# Designing an antibody Fv against a bacterial DUF2442 protein

This site on a bacterial DUF2442 domain-containing protein poses a mixed chemical problem. Arginines and a glutamate lie among aromatic rings, prolines and exposed backbone, so a binder must pair with charges of both signs while covering the nonpolar surface between them.

Target sequence: MEFLPSVIRAEYRGGYRLHLTFNDNSQGTVDFARWFNGPIFEPLKDQGYFRRFFLEGGTVSWPNGADIAPETLYEHATSGQPA

Starting Fv: VH: DVQLQESGPSLVKPSQTLSLTCSVTGDSITNREWSWIRKFPGNRLEYMGYVNYVGDSGYNPSLKSRISITRDTSKNQYYLDLNSVTTEDTATYYCANLRYGYWGQGTLVTVSA VL: DIVLTQSPATLSVTPGNSVSLSCRASQSVGRNLHWYQQKSHESPRLLIKFASELESGIPSRFSGSGSGTDFTLSINSVETEDFGMYFCQQPGSRLDTFGGGTKLEIK

Predicted starting complex, target first:
């Protein structure tokens, strides 16, 4: 049976880093700056805007519709240090 | 279902502080970004500001020296304070979550001597 | 700040006819543009998000199109319940803004 990771908690850790907790209770800190490519992610380079994140659809989202696939977050959170 | 309700005075004198409360039921306010919007006579909407998931607030630059938006997570409420009001602040005030389209019913605040 | 300009300011229509409402942004917002309806004595109601995504529970006669700076809300075969104000809104990188609104009224 395929596991579908889902973010259930996110805490800001400075810069562009969030500490994420997933539905299997695994945790990890992820640096989101690695994904700041393209127009939808440009506003996130402003740390004030980055801090406007919230949880939606099992992942981290921003008011402009930016998000990262929950599976991608899970891989980075559980495979060691955020890149 | 998520519900929002504004409460506070309907009449405020010029130079005073307008203070409103938004009570949220059906969801925790710590999980979302919550906003205040006002509608002037003549049907113009103005976004006033927010308090977000981490507890940060952001404000419309036109109001920045007069506005404060805060929350009390234990009461599941968030607040608007607008200082030094004038008759131009007469409007219907809404609390809202714009992402999901949740709005309170609105409360008319009249600023009059 | 991003200015949203809506036109026309008022649109008179006979029920059964179709209409289009315009919203123009002062700089590109991509597809990050939402549409609200507000009837008299009611709170705003979200119709369309991200330019073209119909909100759950909204009749299919409503649709949205556009990207960048030019956006359109279309109502196919207007019904009497559709009369009221329509606003576009963008959840921008600095601050959210609303358009000035279009009043849809019976002809």
């Amino acid at each position: 049976m395929e596991f579908l990771p889902s973010v259930i908690r996110a805490e800001y850790r400075g810069g562009y880093r969030l500490h994420l907790t997933f539905n299997d209770n695994s945790q990890g800190t992820v640096d989101f700056a690695r994904w700041f490519n393209g127009p939808i992610f440009e506003p996130l380079k402003d740390q004030g805007y980055f801090r406007r994140f919230f949880l939606e659809g099992g992942t981290v989202s921003w008011p402009n519709g930016a998000d990262i696939a929950p599976e991608t977050l899970y891989e980075h959170a559980t495979s060691g240090q955020p890149a | 279902d998520v519900q929002l309700q504004e409460s506070g005075p309907s009449l405020v004198k010029p130079s005073q502080t307008l203070s409103l409360t938004c009570s949220v039921t059906g969801d925790s306010i710590t999980n979302r970004e919550w906003s205040w919007i006002r509608k002037f006579p003549g049907n113009r909407l103005e976004y006033m500001g927010y308090v977000n998931y981490v507890g940060d607030s952001g404000y419309n630059p036109s109001l920045k020296s007069r506005i404060s938006i805060t929350r009390d997570t234990s009461k599941n409420q968030y607040y608007l304070d607008l200082n030094s009001v004038t008759t131009e602040d007469t409007a219907t005030y809404y609390c809202a979550n714009l992402r999901y389209g949740y709005w309170g019913q609105g409360t008319l605040v009249t600023v009059s001597a | 700040d991003i200015v949203l300009t809506q036109s026309p300011a008022t649109l008179s229509v006979t029920p059964g006819n179709s209409v289009s409402l315009s919203c123009r942004a002062s700089q590109s917002v991509g597809r990050n543009l939402h549409w609200y309806q507000q009837k008299s004595h009611e709170s705003p109601r979200l119709l369309i998000k991200f330019a073209s995504e119909l909100e759950s529970g909204i009749p299919s006669r409503f649709s949205g199109s556009g990207s960048g700076t030019d956006f359109t809300l279309s109502i196919n075969s207007v019904e009497t319940e559709d009369f009221g104000m329509y606003f576009c809104q963008q959840p921008g990188s600095r601050l959210d803004t609303f358009g000035g609104g279009t009043k849809l009224e019976i002809k």

Every structure here is predicted, and the binding outcomes are computed from those structures rather than measured. Binder residues carry H: (heavy) or L: (light), target residues have no prefix, and numbering is sequential along each chain. Each round starts from the parent sequence, meaning the best design so far.

## Round 1: H:Y50R

Predicted affinity following H:Y50R turns out lower, so the parent sequence stands. The CDR-H2 tyrosine lies against target R52, whereas the variant cannot be placed reliably. Putting one arginine beside another plausibly trades useful ring packing for charge repulsion.

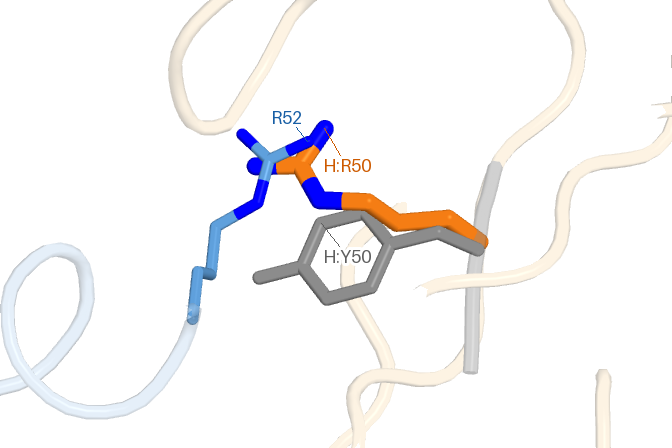
H:Y50R near target R52, overlaid on the parent's pose, with the old side chain gray, the new one orange and target residues blue. Dashes in these pictures mark polar contacts in a single prediction; only those that persist from model to model count as bonds in the text.

## Round 2: H:Y53W/L:F50T

Modelled binding by the H:Y53W/L:F50T variant trails far behind the parent's, and the pair is dropped. In the parent, H:Y53 of CDR-H2 rests on F53 and F54 and hydrogen-bonds to the A10 backbone, while L:F50 of CDR-L2 covers G65. The variant has no dependable pose. Tryptophan may be too bulky or threonine too small, but the effects cannot be separated.

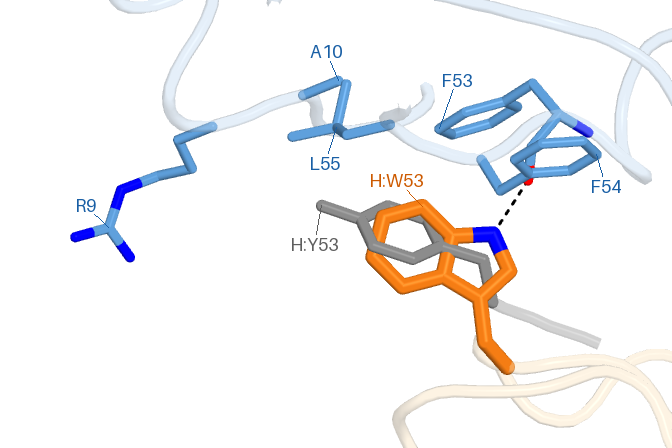
H:Y53W beside target R9, A10, F53, F54 and L55.

## Round 3: H:Y100K

Computationally, the binder carrying H:Y100K binds less well than the parent and is discarded. This CDR-H3 tyrosine both leans on E56 and hydrogen-bonds to it. Lysine looks like a natural partner for glutamate, yet no convincing complex emerges, suggesting that opposite charge alone is insufficient here.

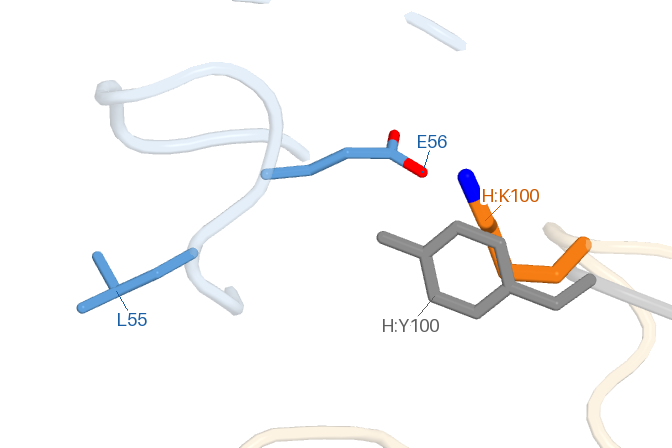
H:Y100K beside target L55 and E56.

## Round 4: H:I29V/L:G92Y

Expected affinity after H:I29V/L:G92Y is higher, and both substitutions carry forward. Position H:29 in CDR-H1 has no stable target contact either way. In CDR-L3, a glycine that only grazes Y49 and R52 becomes a tyrosine resting on P43.

Nearby, L:P91 and L:R94 gain backbone hydrogen bonds to Y49 and R52 respectively, and L:R94 forms a salt bridge with D46. Aromatic rings suit proline surfaces, making the tyrosine the likelier contributor, though it is not tested alone.

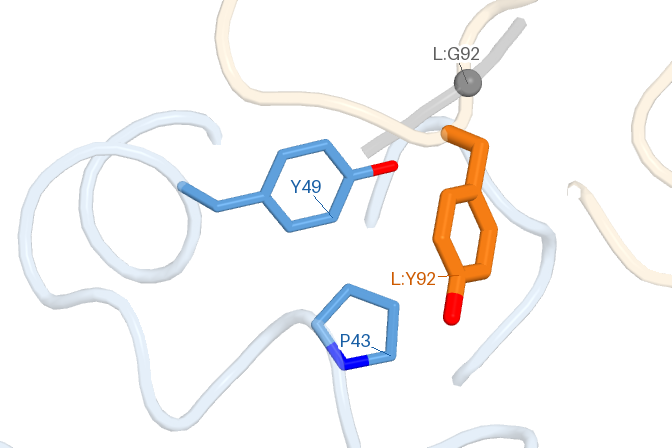
L:G92Y beside target P43 and Y49.

## Round 5: H:Y100N/L:G30D

Predicted binding by H:Y100N/L:G30D surpasses the parent's, so both are kept. Asparagine preserves the hydrogen bond to E56 without the ring, which, alongside round 3, suggests that a neutral donor suits H:100. In CDR-L1, L:D30 reaches P39 where glycine has no lasting contact. L:Y92 also meets P39, while the salt bridge from L:R94 to D46 disappears.

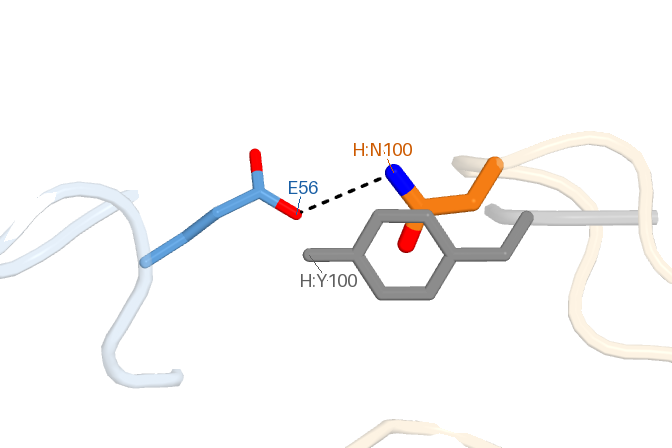
H:Y100N beside target E56.

## Round 6: H:Y53A/L:R94Y

In the model, H:Y53A/L:R94Y binds much less favorably than the parent, which stays. H:Y53 now spreads across A10, F53, F54 and L55, whereas alanine merely brushes the phenylalanines. Position L:94 keeps its backbone hydrogen bond to R52, so lost hydrophobic coverage at H:53 is the likelier cause.

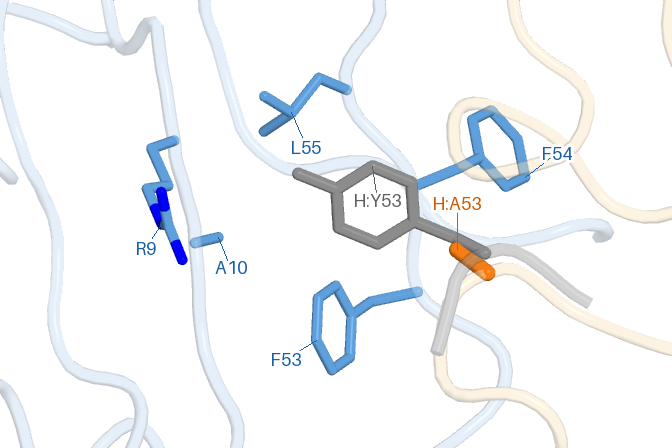
H:Y53A beside target R9, A10, F53, F54 and L55.

## Round 7: L:P91T/L:R94L

Computed affinity following L:P91T/L:R94L comes out lower, and neither is retained. Both positions keep their backbone hydrogen bonds, and leucine adds contact with G48. However, threonine loses proline's contact with P63, and L:D30 leaves P39. Proline's rigidity may help shape CDR-L3.

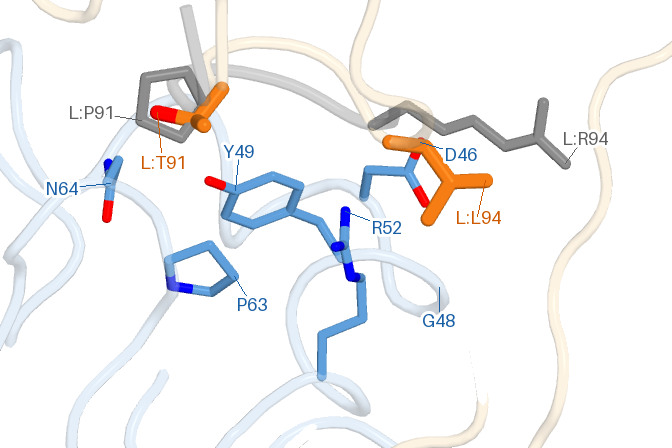
L:P91T/L:R94L among target D46, G48, Y49, R52, P63 and N64.

## Round 8: L:D30G/L:D96S

Predicted binding by L:D30G/L:D96S falls far short of the parent's, and the pair is rejected. Glycine gives up P39, serine in CDR-L3 loses the salt bridge to R52, and the binder adopts a different pose. Since earlier parents manage with glycine at L:30, the missing charge pair is the stronger suspect.

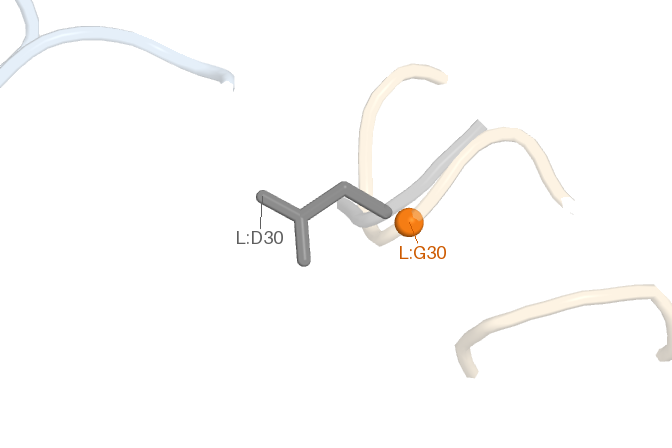
L:D30G with the old binder overlaid on the new pose and no target residue near enough to draw.

## Round 9: L:F50R

Computationally, the binder carrying L:F50R binds more favorably and becomes the parent sequence. Phenylalanine covers N64 and G65, whereas arginine only skims I40 and N64. L:N32 also loses a hydrogen bond to the N64 backbone, and L:P91 loses contact with P63. These contacts do not explain the gain.

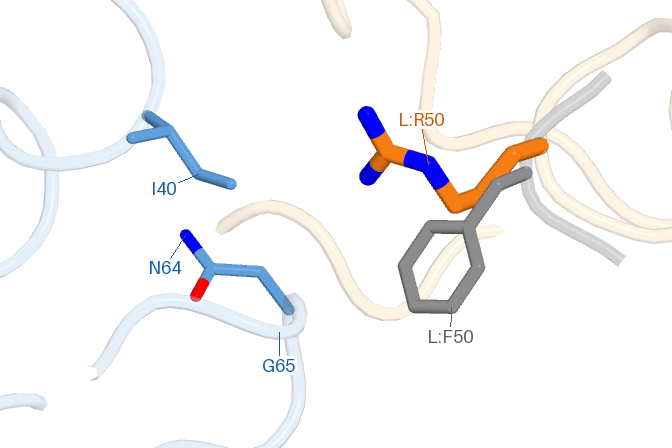
L:F50R beside target I40, N64 and G65.

## Round 10: H:Y53S/L:L95Y

Modelled affinity after H:Y53S/L:L95Y is much lower, leaving the parent unchanged. Serine hydrogen-bonds to the F53 backbone but surrenders the ring's packing against F53, F54 and L55. Either residue at L:95 hardly reaches R52.

The light chain gains contacts with R52, P63 and N64, while L:Y92 loses P39 and its backbone bonds to Y49 and N64. The additions apparently cannot offset the losses at the two tyrosine positions.

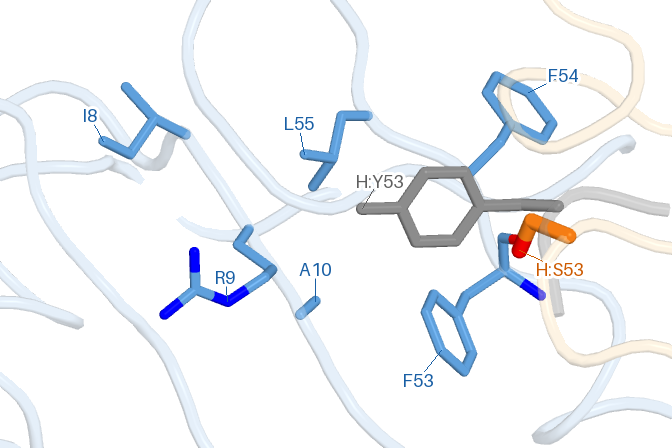
H:Y53S beside target I8, R9, A10, F53, F54 and L55.

## Round 11: H:V54I/L:R94E

Expected binding by H:V54I/L:R94E exceeds the parent's, and both carry forward. In CDR-H2, the larger isoleucine reaches R51 as well as F53. L:E94 retains the backbone bond to R52 despite the charge reversal, and L:R50 gains a hydrogen bond to the N64 backbone. Fuller packing or an acid near the target's arginines could each help.

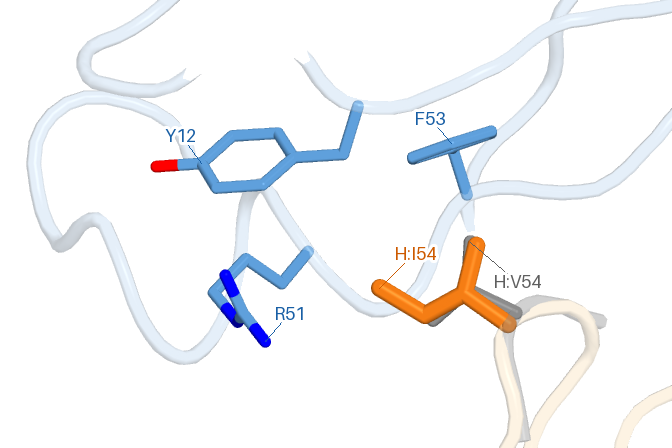
H:V54I beside target Y12, R51 and F53.

## Round 12: H:E33T/H:Y53W

The binder carrying H:E33T/H:Y53W is predicted to bind far less well than the parent and is set aside. No trustworthy pose emerges. Threonine removes the CDR-H1 carboxylate that pairs with R52, and tryptophan may fit poorly where tyrosine covers A10, F53, F54 and L55. Either could be responsible.

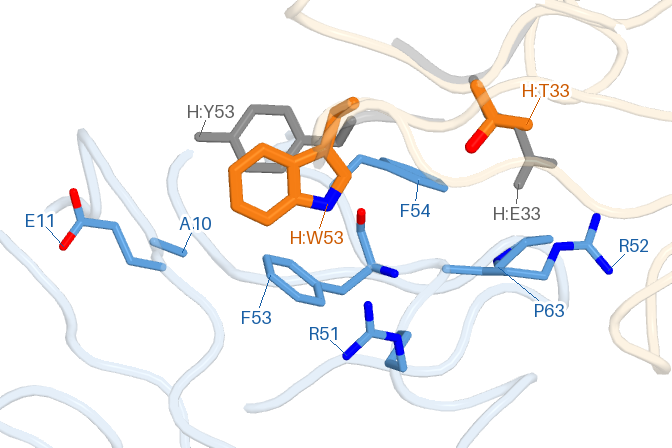
H:E33T/H:Y53W overlaid on the parent's pose, near target A10, R51, R52, F53 and F54.

## Round 13: H:R99S/L:R50T

Predicted affinity following H:R99S/L:R50T drops sharply, so both arginines stay. H:R99 in CDR-H3 lies along F54 and forms a salt bridge with E56, while serine offers only a glancing touch of F54. Threonine at L:50 loses the bond to the N64 backbone. L:Y92 also sheds contacts, and L:E94 approaches the like-charged D46, so the cost may be spread widely.

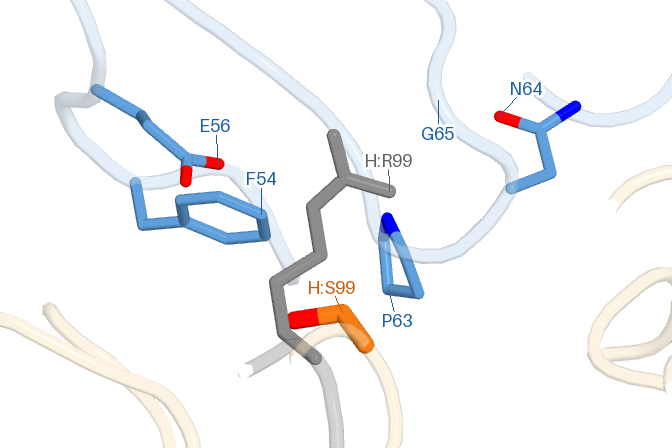
H:R99S beside target F54, E56, P63, N64 and G65.

## Round 14: H:R99L/L:P91L

Computed binding by H:R99L/L:P91L lags far behind the parent's, and neither is kept. H:L99 contacts F54 and P63 but cannot pair with E56. L:L91 keeps the backbone bond to Y49 and reaches P63, while H:I54 and L:Y92 lose contacts and L:E94 again nears D46. Together with round 13, this suggests that H:99 needs charge as well as packing.

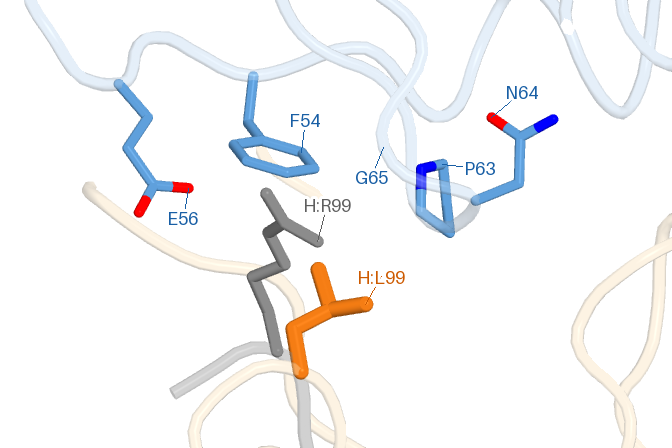
H:R99L beside target F54, E56, P63, N64 and G65.

## Round 15: H:N52S/L:N32A

In the model, H:N52S/L:N32A binds more favorably than the parent, and both are adopted. Serine in CDR-H2 gives up a hydrogen bond to the R51 backbone, while alanine in CDR-L1 stays against N64. L:D30 and L:Y92 both gain I40, and H:Y53 loses A10. Smaller side chains may let the light chain settle closer, though neither substitution is isolated.

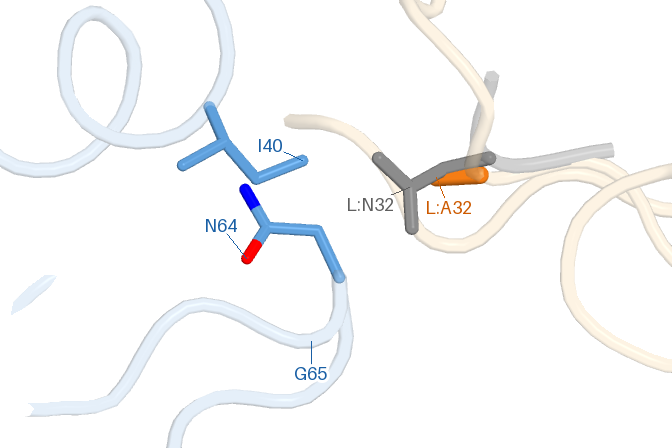
L:N32A beside target I40, N64 and G65.

## What this target wants

The best design overall comes from round 15 and combines H:I29V/H:N52S/H:V54I/H:Y100N with L:G30D/L:N32A/L:F50R/L:G92Y/L:R94E. Its interface is modelled with confidence, and its predicted binding is far better than that of the starting Fv.

Final Fv: VH: DVQLQESGPSLVKPSQTLSLTCSVTGDSVTNREWSWIRKFPGNRLEYMGYVSYIGDSGYNPSLKSRISITRDTSKNQYYLDLNSVTTEDTATYYCANLRNGYWGQGTLVTVSA VL: DIVLTQSPATLSVTPGNSVSLSCRASQSVDRALHWYQQKSHESPRLLIKRASELESGIPSRFSGSGSGTDFTLSINSVETEDFGMYFCQQPYSELDTFGGGTKLEIK

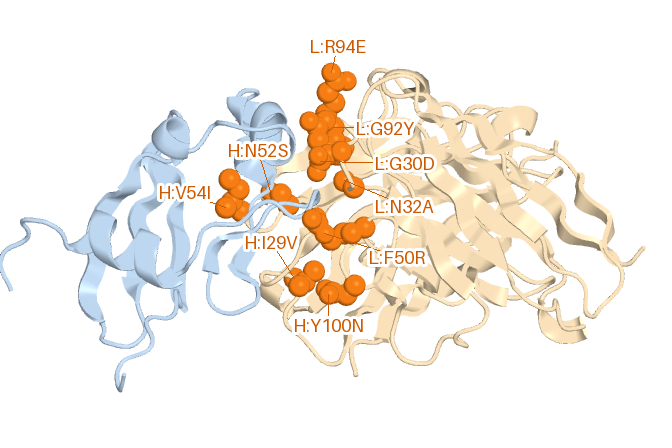
The final complex, with the target pale blue, the binder pale orange and side chains that differ from the start as orange spheres.

The predictions favor matched charges: H:E33 and L:D96 against R52, H:D56 against R51, and H:R99 against E56, supported by a neutral hydrogen-bond donor at H:100. They also favor tyrosines for coverage, with H:Y50 on R52, H:Y53 across F53, F54 and L55, and L:Y92 over P39, I40 and P43.

Around these, the preferred design has a branched hydrophobe at H:54, proline at L:91, arginine at L:50 and small residues at H:52 and L:32. Position L:94 bonds through its backbone and keeps that bond with varied side chains.

The predictions argue against removing the acids around R52, neutralizing H:99, shrinking or enlarging H:Y53, and placing arginine at H:50 or lysine at H:100. Only the last two warnings come from single substitutions, and the others are inferred from pairs.